Side-chain replacements in a nanobody directed at a plasmid stabilization protein

The target is a plasmid stabilization protein from Actinomycetes, possibly a single domain of it.

Target sequence: MTYKVEIARRAAKVVTSLDKPVRRRVLAAIEALADDPRPPGCKKLAGADNAWRVRAAKDYRIVYEIHDQVLLVTVIDVGHRREIYR

Starting nanobody, numbered sequentially along the chain: QVQLQESGGGLVQAGGSLRLSCAASERTSSIATMGWFRQGPGKEREFAAAIRWSDGDTYYADSVKGRFTISRDNDKNTVYLQMNSLKPDDTAVYYCAALKTRVYFDYDIKELYDYWGQGTQVTVSS

Predicted starting complex, target first:
């Protein structure tokens, strides 16, 4: 079962700021959610009804929603781990 | 390496029509979406239209919606932009662009496009 994967504008702008090798790895991890929205190492975020996180490219995290009824994954945030601890 | 070649530009009267074509140099299953951007004199390159190969879904900038139609020829790796009801403000260099990623996003984000054509001039006289 294949999900449609989309990126919110704010998250897409972060992806455009990544250097090319990192951007490629981040996009590959996002694309992989189409085939498995709950891959090994994903985590459901507390306090949100439908938010999940996976790691990509050593120090980056992808935050996304899963909408099983319409087979949709929406990436809502991409961030460097270091920026989160600021 | 994909090369994109635009054609069909030219000079047209306001209210007229033109059809642009963009051919990809080779068939590749890695292209997920093709589209058109345009750059008017002294302006930033802006999104006009895009079409996905997998399902034929189309996307338009508000400024061209209802006047422009993007389409594709599955057999020729070619996309077309039918431009009707042209206005002087449509005067621009039109660039074909292509995306490898199958991820959906706001297709007006030009920095995500992997391949670009050299552009074709469209001039709309009043």
């Amino acid at each position: 079962m294949t999900y449609k994967v989309e990126i919110a504008r704010r998250a897409a702008k972060v992806v455009t700021s990544l250097d090319k090798p990192v951007r490629r790895r981040v996009l590959a991890a996002i694309e992989a959610l189409a085939d498995d929205p709950r891959p090994p190492g994903c985590k459901k975020l507390a306090g949100a009804d439908n938010a999940w996180r996976v790691r990509a490219a050593k120090d980056y995290r992808i935050v996304y929603e899963i909408h099983d009824q319409v087979l949709l994954v929406t990436v809502i945030d991409v961030g460097h781990r270091r920026e989160i601890y600021r | 390496q994909v090369q994109l070649q635009e054609s069909g530009g030219g000079l047209v009267q306001a209210g007229g029509s033109l059809r642009l074509s963009c051919a990809a140099s080779e068939r590749t299953s890695s292209i997920a979406t093709m589209g058109w951007f345009r750059q008017g004199p002294g302006k930033e390159r802006e999104f006009a239209a895009a079409i996905r190969w997998s399902d034929g879904d189309t996307y338009y900038a508000d400024s061209v919606k209802g006047r422009f139609t993007i389409s594709r020829d599955n057999d020729k790796n070619t996309v077309y932009l039918q431009m009707n009801s042209l206005k002087p403000d449509d005067t621009a260099v039109y660039y074909c662009a292509a995306l490898k990623t199958r991820v959906y996003f706001d297709y007006d984000i030009k920095e995500l496009y992997d391949y670009w054509g050299q552009g074709t001039q469209v001039t709309v006289s009043s």

All structures and binding effects described here are predicted by computation, and none is an experimental observation.

The first design carries I109L in the nanobody's CDR3 loop, and its predicted affinity is higher than that of the starting sequence. The original isoleucine rests against target R9, whereas leucine lies against A12 and K13, further along the same helix. Binder Y104 meanwhile loses its packing against target V5. Leucine branches one carbon further from the backbone, which may suit the surface formed by a small alanine and the hydrocarbon stem of a lysine. This design becomes the current lead.

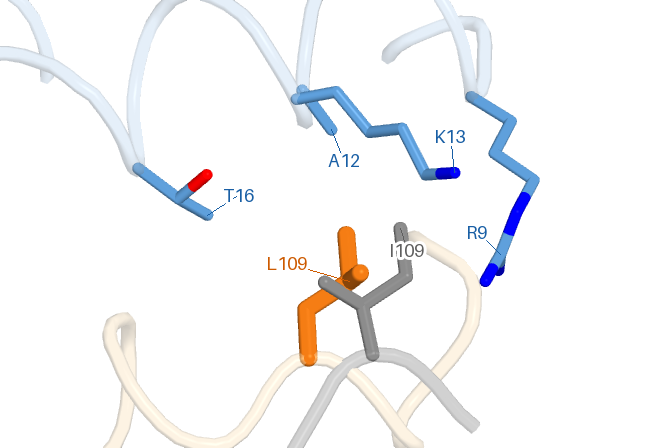
Binder replacement I109L, with the old side chain in gray, the new one in orange and target R9, A12, K13 and T16 in blue. In every panel, a dashed line is a polar contact in that particular model; a bond that most other predictions lack is treated as absent in the text.

With V103P, also in CDR3, predicted affinity decreases sharply. The valine sits between a target strand (V5, E6 and I7) and a helix (I30 and E31), and with proline there is no reliable model of the complex. Proline changes the side-chain shape and restricts the backbone beside binder Y104, which hydrogen bonds to that strand, so either effect could be responsible. Valine stays.

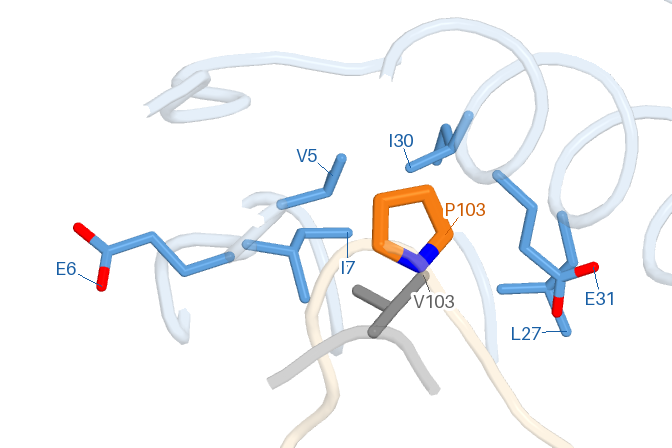
V103P, superimposed on the earlier design's pose, near target V5, I7, I30 and E31.

The CDR3 pair L99T/Y104I has a positive predicted effect. Neither leucine nor threonine at 99 touches the target consistently. Isoleucine at 104 does what tyrosine did, lying against target K4 and E6 while its backbone hydrogen bonds to the backbones of V5 and I7. The aromatic ring is therefore dispensable here, and isoleucine's preference for an extended backbone may support the pairing.

Elsewhere, binder V103 loses contact with target V5, binder F105 eases away from target I7, and binder R52 comes near the similarly charged target K4. These shifts offer no obvious reason for the gain, which cannot be assigned to either replacement alone. Both join I109L in the current lead.

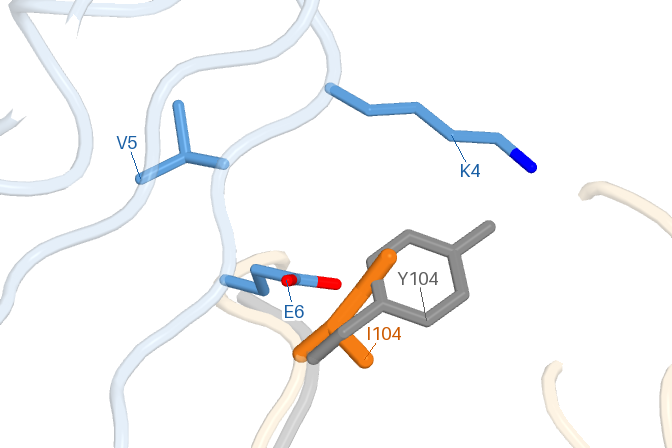
Y104I alongside target K4, V5 and E6.

Predicted affinity is much lower with T101K. This CDR3 threonine hydrogen bonds to E31 on the target helix. Lysine could in principle form a salt bridge with that glutamate, yet the variant cannot be placed on the target with confidence. A short hydroxyl-bearing side chain may fit where a long, charged one does not, and the lysine is discarded.

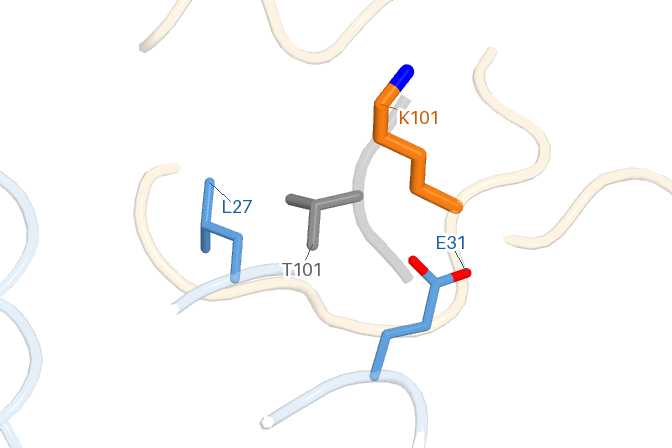
T101K near target L27 and E31.

T101D introduces the opposite charge, and its predicted effect is also strongly negative. The binding pose is again uncertain. Aspartate is close to threonine in size, but it cannot ordinarily donate a hydrogen bond to target E31 and would tend to repel it. The failure of both charges suggests a need for a small, neutral donor, so T101 remains.

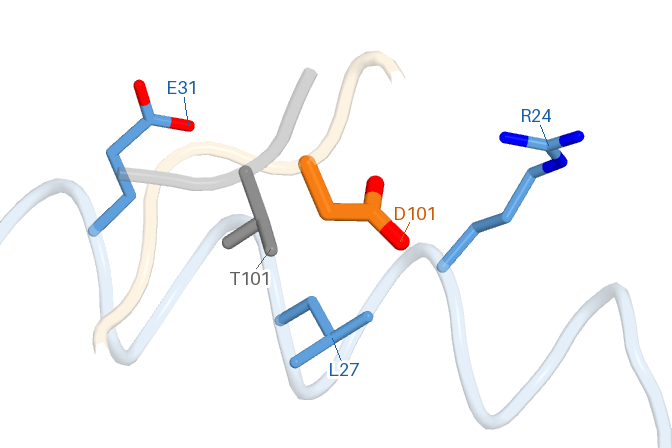
T101D with target R24, L27 and E31.

For V103L/E111S, predicted affinity decreases greatly. In the current lead, V103 contacts target I7, I30 and E31, while E111, later in CDR3, rests on target T16. The variant yields no dependable pose. Leucine may be too long for the valine's site, and serine gives up both the reach and the charge of glutamate, but the two effects cannot be separated. Neither replacement is kept.

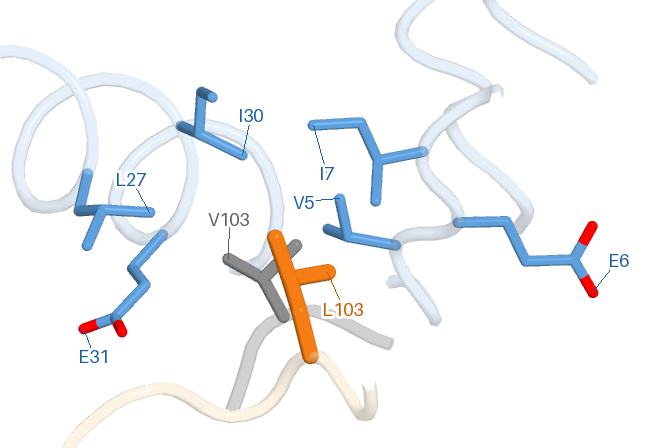
V103L among target V5, I7, I30 and E31.

Combining V103L/D108Y likewise gives a far lower predicted affinity. Leucine touches target V5 and I30, losing the valine's contacts with I7 and E31. In CDR3, D108 had formed a salt bridge with target R9, whereas tyrosine finds no steady partner, and binder D106 also stops packing against R9. Binder L112 gains contact with target L27 and binder R52 moves away from target K4, without rescuing the design. Both the altered fit at 103 and the lost charge pair are plausible causes, and the current lead is unchanged.

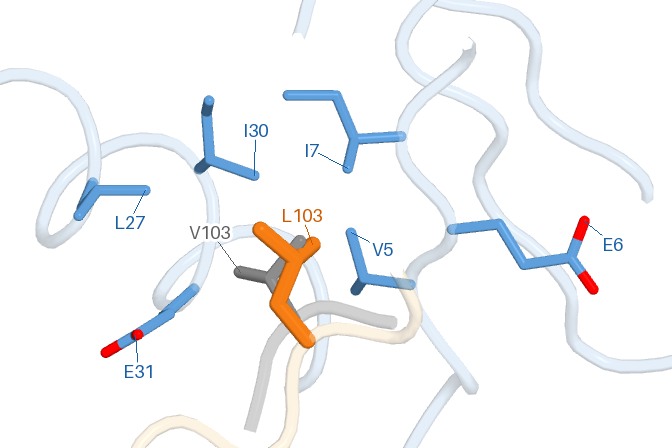
V103L, from the V103L/D108Y design, beside target V5, I7, I30 and E31.

The single replacement T101Y has a large negative predicted effect. No well-defined complex emerges. Tyrosine retains a hydroxyl group but holds it at the end of a bulky ring, probably too far out to reproduce the threonine's hydrogen bond to target E31. Size thus seems to matter as well as neutrality, and threonine is retained.

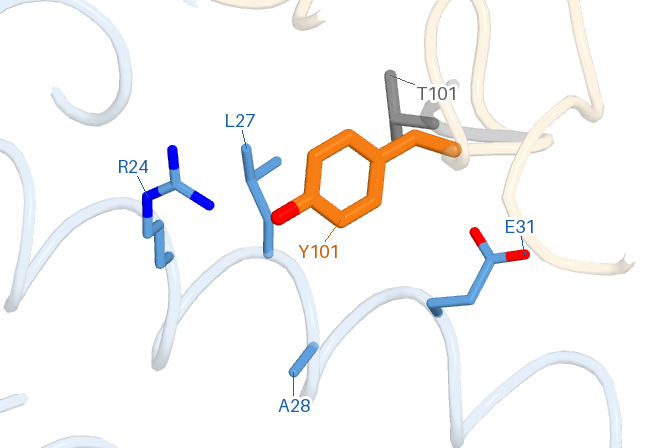
T101Y next to target R24, L27, A28 and E31.

When D108W is introduced, predicted affinity decreases markedly. An indole ring can stack on arginine, but this one only grazes target R9, and the salt bridge is gone. Binder D106 loses its packing on R9, and binder T101 its hydrogen bond to target E31. New contacts form from binder R102 to target E31 (a salt bridge), from binder V103 to target V5, and from binder L109 to target T16. They apparently do not compensate, which suggests that D108 helps position the whole loop. The aspartate stays.

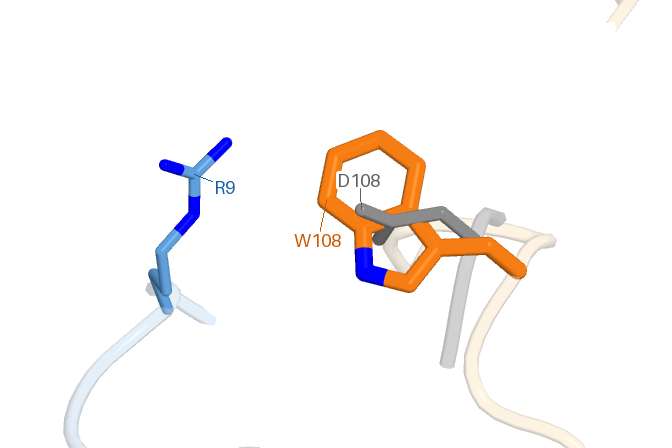
D108W beside target R9.

E111K makes predicted affinity much lower. Lysine has a hydrocarbon stem that might rest on target T16 as the glutamate does, but the variant has no trustworthy pose. The charge reversal occurs near target R23, so repulsion is a possible explanation, although the glutamate's own contact is with T16. The replacement is not adopted.

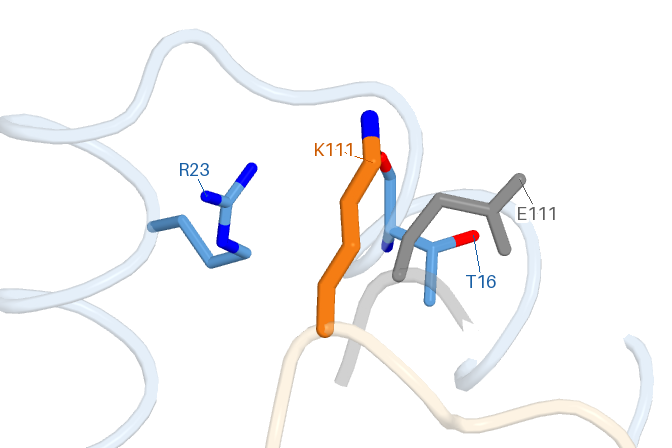
E111K near target T16 and R23.

The predicted effect of V103G is heavily negative. Glycine removes the side chain that lies against target I7, I30 and E31, and the complex is no longer modelled with confidence. It probably leaves a hydrophobic site unfilled and makes the loop more flexible. Together with the proline result, this points to a need for valine's compact, branched shape, which the current lead keeps.

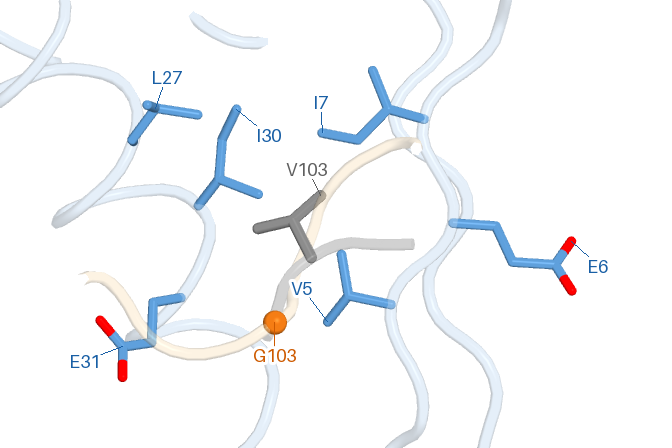
V103G facing target V5, I7, I30 and E31.

With E111N, predicted affinity again decreases steeply. Asparagine is shorter than the glutamate that contacts target T16, and the resulting pose is unreliable. Because it is neutral, repulsion cannot be the whole explanation at this position. Serine, lysine and asparagine all lack the negative charge, so an acid near target R23, perhaps with glutamate's particular reach, may be what matters. E111 is retained.

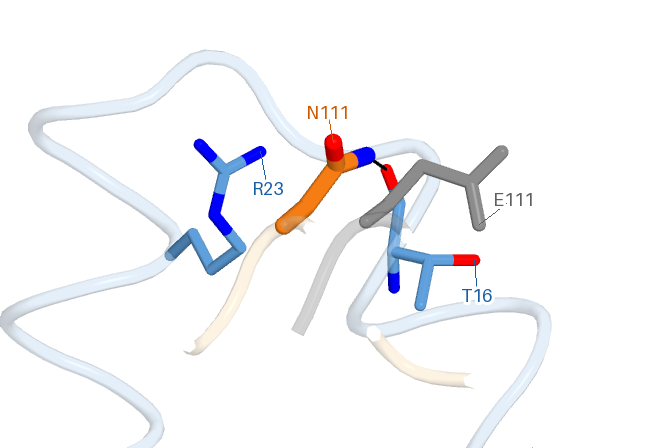
E111N with target T16 and R23.

The double replacement T101D/R102I has a far lower predicted affinity than the current lead. T101 supplies the hydrogen bond to target E31, its CDR3 neighbour R102 only brushes target V5 and E31, and the variant does not settle into a credible pose. T101D is already damaging alone, so the result shows only that isoleucine at 102 fails to rescue it. Both are dropped.

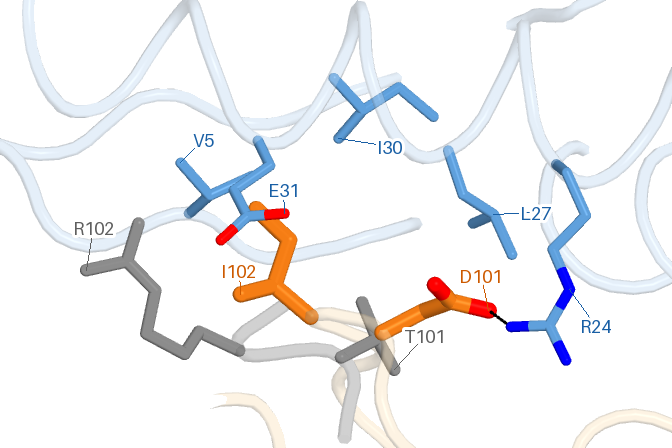
T101D/R102I near target V5, R24, L27, I30 and E31.

For D55E/L109M, the predicted effect is negative and large. D55, in CDR2, forms a salt bridge with target K4 in the current lead, but the longer glutamate makes no lasting contact despite having the same charge. Methionine at 109 spreads over target R9, A12, K13 and T16, where leucine touches A12 and K13. The lost salt bridge may outweigh this broader coverage, or the flexible methionine may itself be unfavorable, and neither is tested alone. D55 and L109 remain.

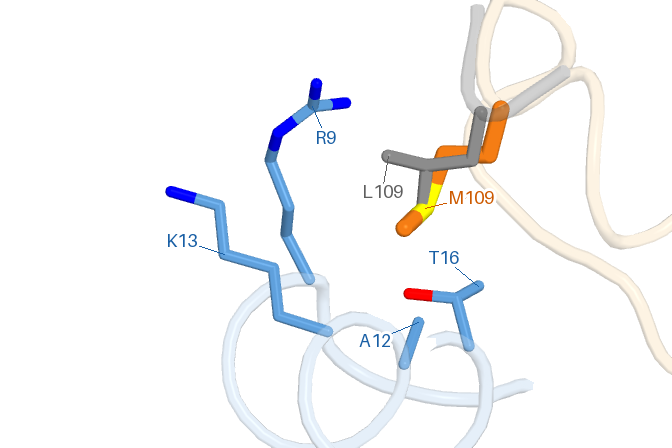
L109M along target R9, A12, K13 and T16.

Predicted affinity decreases considerably with R102M/V103F. Methionine takes the place of an arginine at the fringe of target V5 and E31, and phenylalanine brings a large ring to the valine's site by target I7 and I30. No convincing pose results. Crowding would agree with the poor showing of both leucine designs, although the lost arginine may contribute too. The pair is rejected.

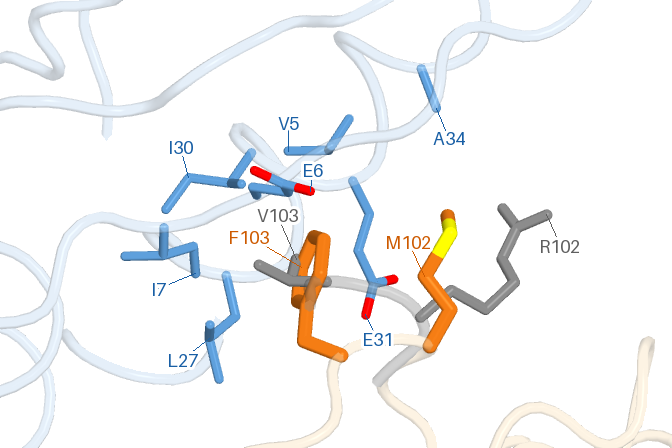
R102M/V103F among target V5, I7, L27, I30, E31 and A34.

F105Y adds a single hydroxyl group in CDR3, and predicted affinity is substantially lower. The phenylalanine barely reaches target I7, while tyrosine packs against it and binder L109 gains contact with target T16. The contacts do not explain the loss, and they show that more packing need not mean better predicted binding. Phenylalanine is kept.

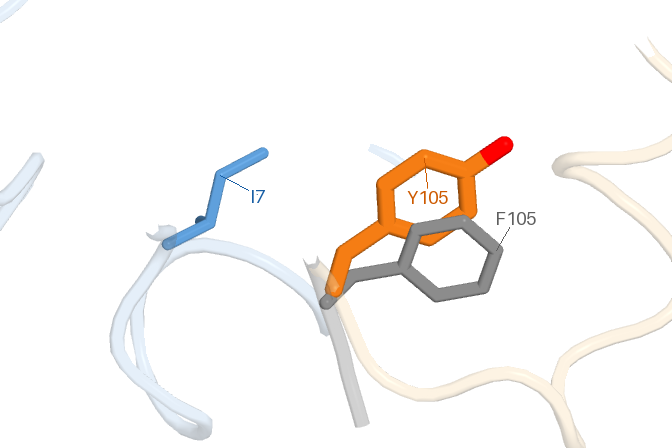
F105Y beside target I7.

Lengthening the acid with D108E has a strongly negative predicted effect. Glutamate does not maintain the salt bridge to target R9. As with tryptophan, binder D106 loses its packing on R9 and binder T101 its hydrogen bond to target E31. Binder E111 gains a backbone hydrogen bond to target R23 and binder D114 a salt bridge to target R24, which suggests a shifted loop. Since neither aromatics nor a longer acid serve here, the site appears to need both the charge and the short reach of aspartate, which stays.

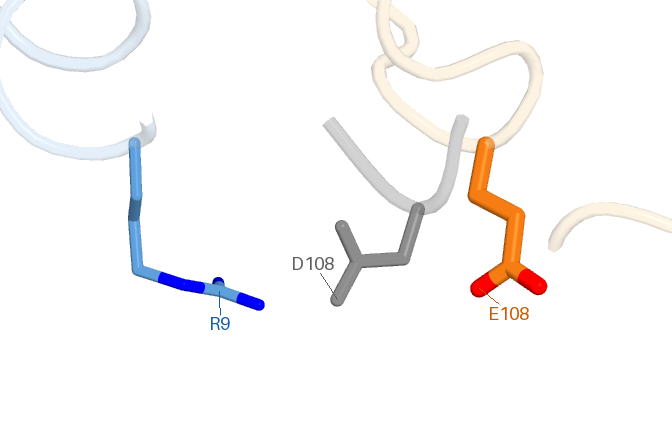
D108E next to target R9.

With D106N/L112D, both in CDR3, predicted affinity is far lower. In the current lead, D106 lies against target R9 and forms a salt bridge with it, while L112 rests on target T16. Asparagine removes the charge from the former, aspartate puts a charge in place of the latter's hydrophobic surface, and the pose becomes uncertain. Either could account for the loss, and neither is carried forward.

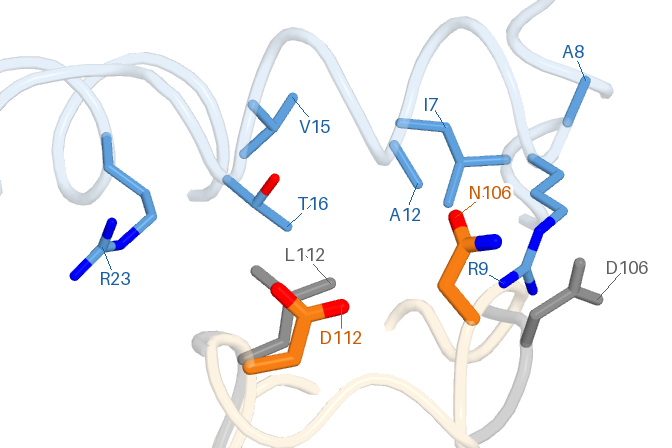
D106N/L112D, overlaid on the earlier design's pose, near target R9, A12, V15, T16 and R23.

The best design overall carries L99T/Y104I/I109L. Its predicted affinity is much higher than that of the starting nanobody, and its interface is modelled with confidence.

Final sequence: QVQLQESGGGLVQAGGSLRLSCAASERTSSIATMGWFRQGPGKEREFAAAIRWSDGDTYYADSVKGRFTISRDNDKNTVYLQMNSLKPDDTAVYYCAATKTRVIFDYDLKELYDYWGQGTQVTVSS

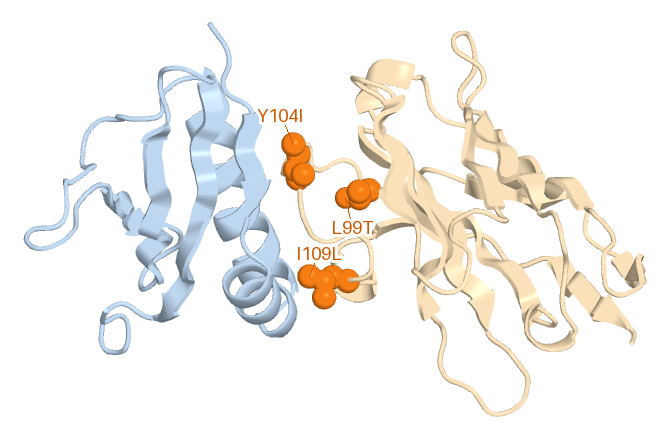
The final complex, with the target in pale blue, the binder in pale orange and the side chains changed by L99T/Y104I/I109L as orange spheres.

For this target, the predictions favor an interface carried mainly by CDR3. Binder position 104 pairs through its backbone with target V5 and I7, and isoleucine serves well there, in a design that also has threonine at 99. Beside it, position 103 is best filled by valine against target I7 and I30, and position 101 by a small, neutral hydrogen-bond donor, threonine, facing target E31. Along the other target helix, the predictions favor leucine at binder 109 against A12 and K13, with binder E111 and L112 against T16. Short acids meet the target's positive charges: binder D106 and D108 at R9, and binder D55 at K4. The evidence for D55, D106 and L112 comes only from paired replacements.

The predictions argue against charge or bulk at binder 101, proline, glycine and probably larger side chains at 103, tyrosine at 105, aromatics or a longer acid at 108, and loss of the glutamate at 111. Throughout, they favor preserving the fit of the existing hydrogen bonds and salt bridges over adding contact area.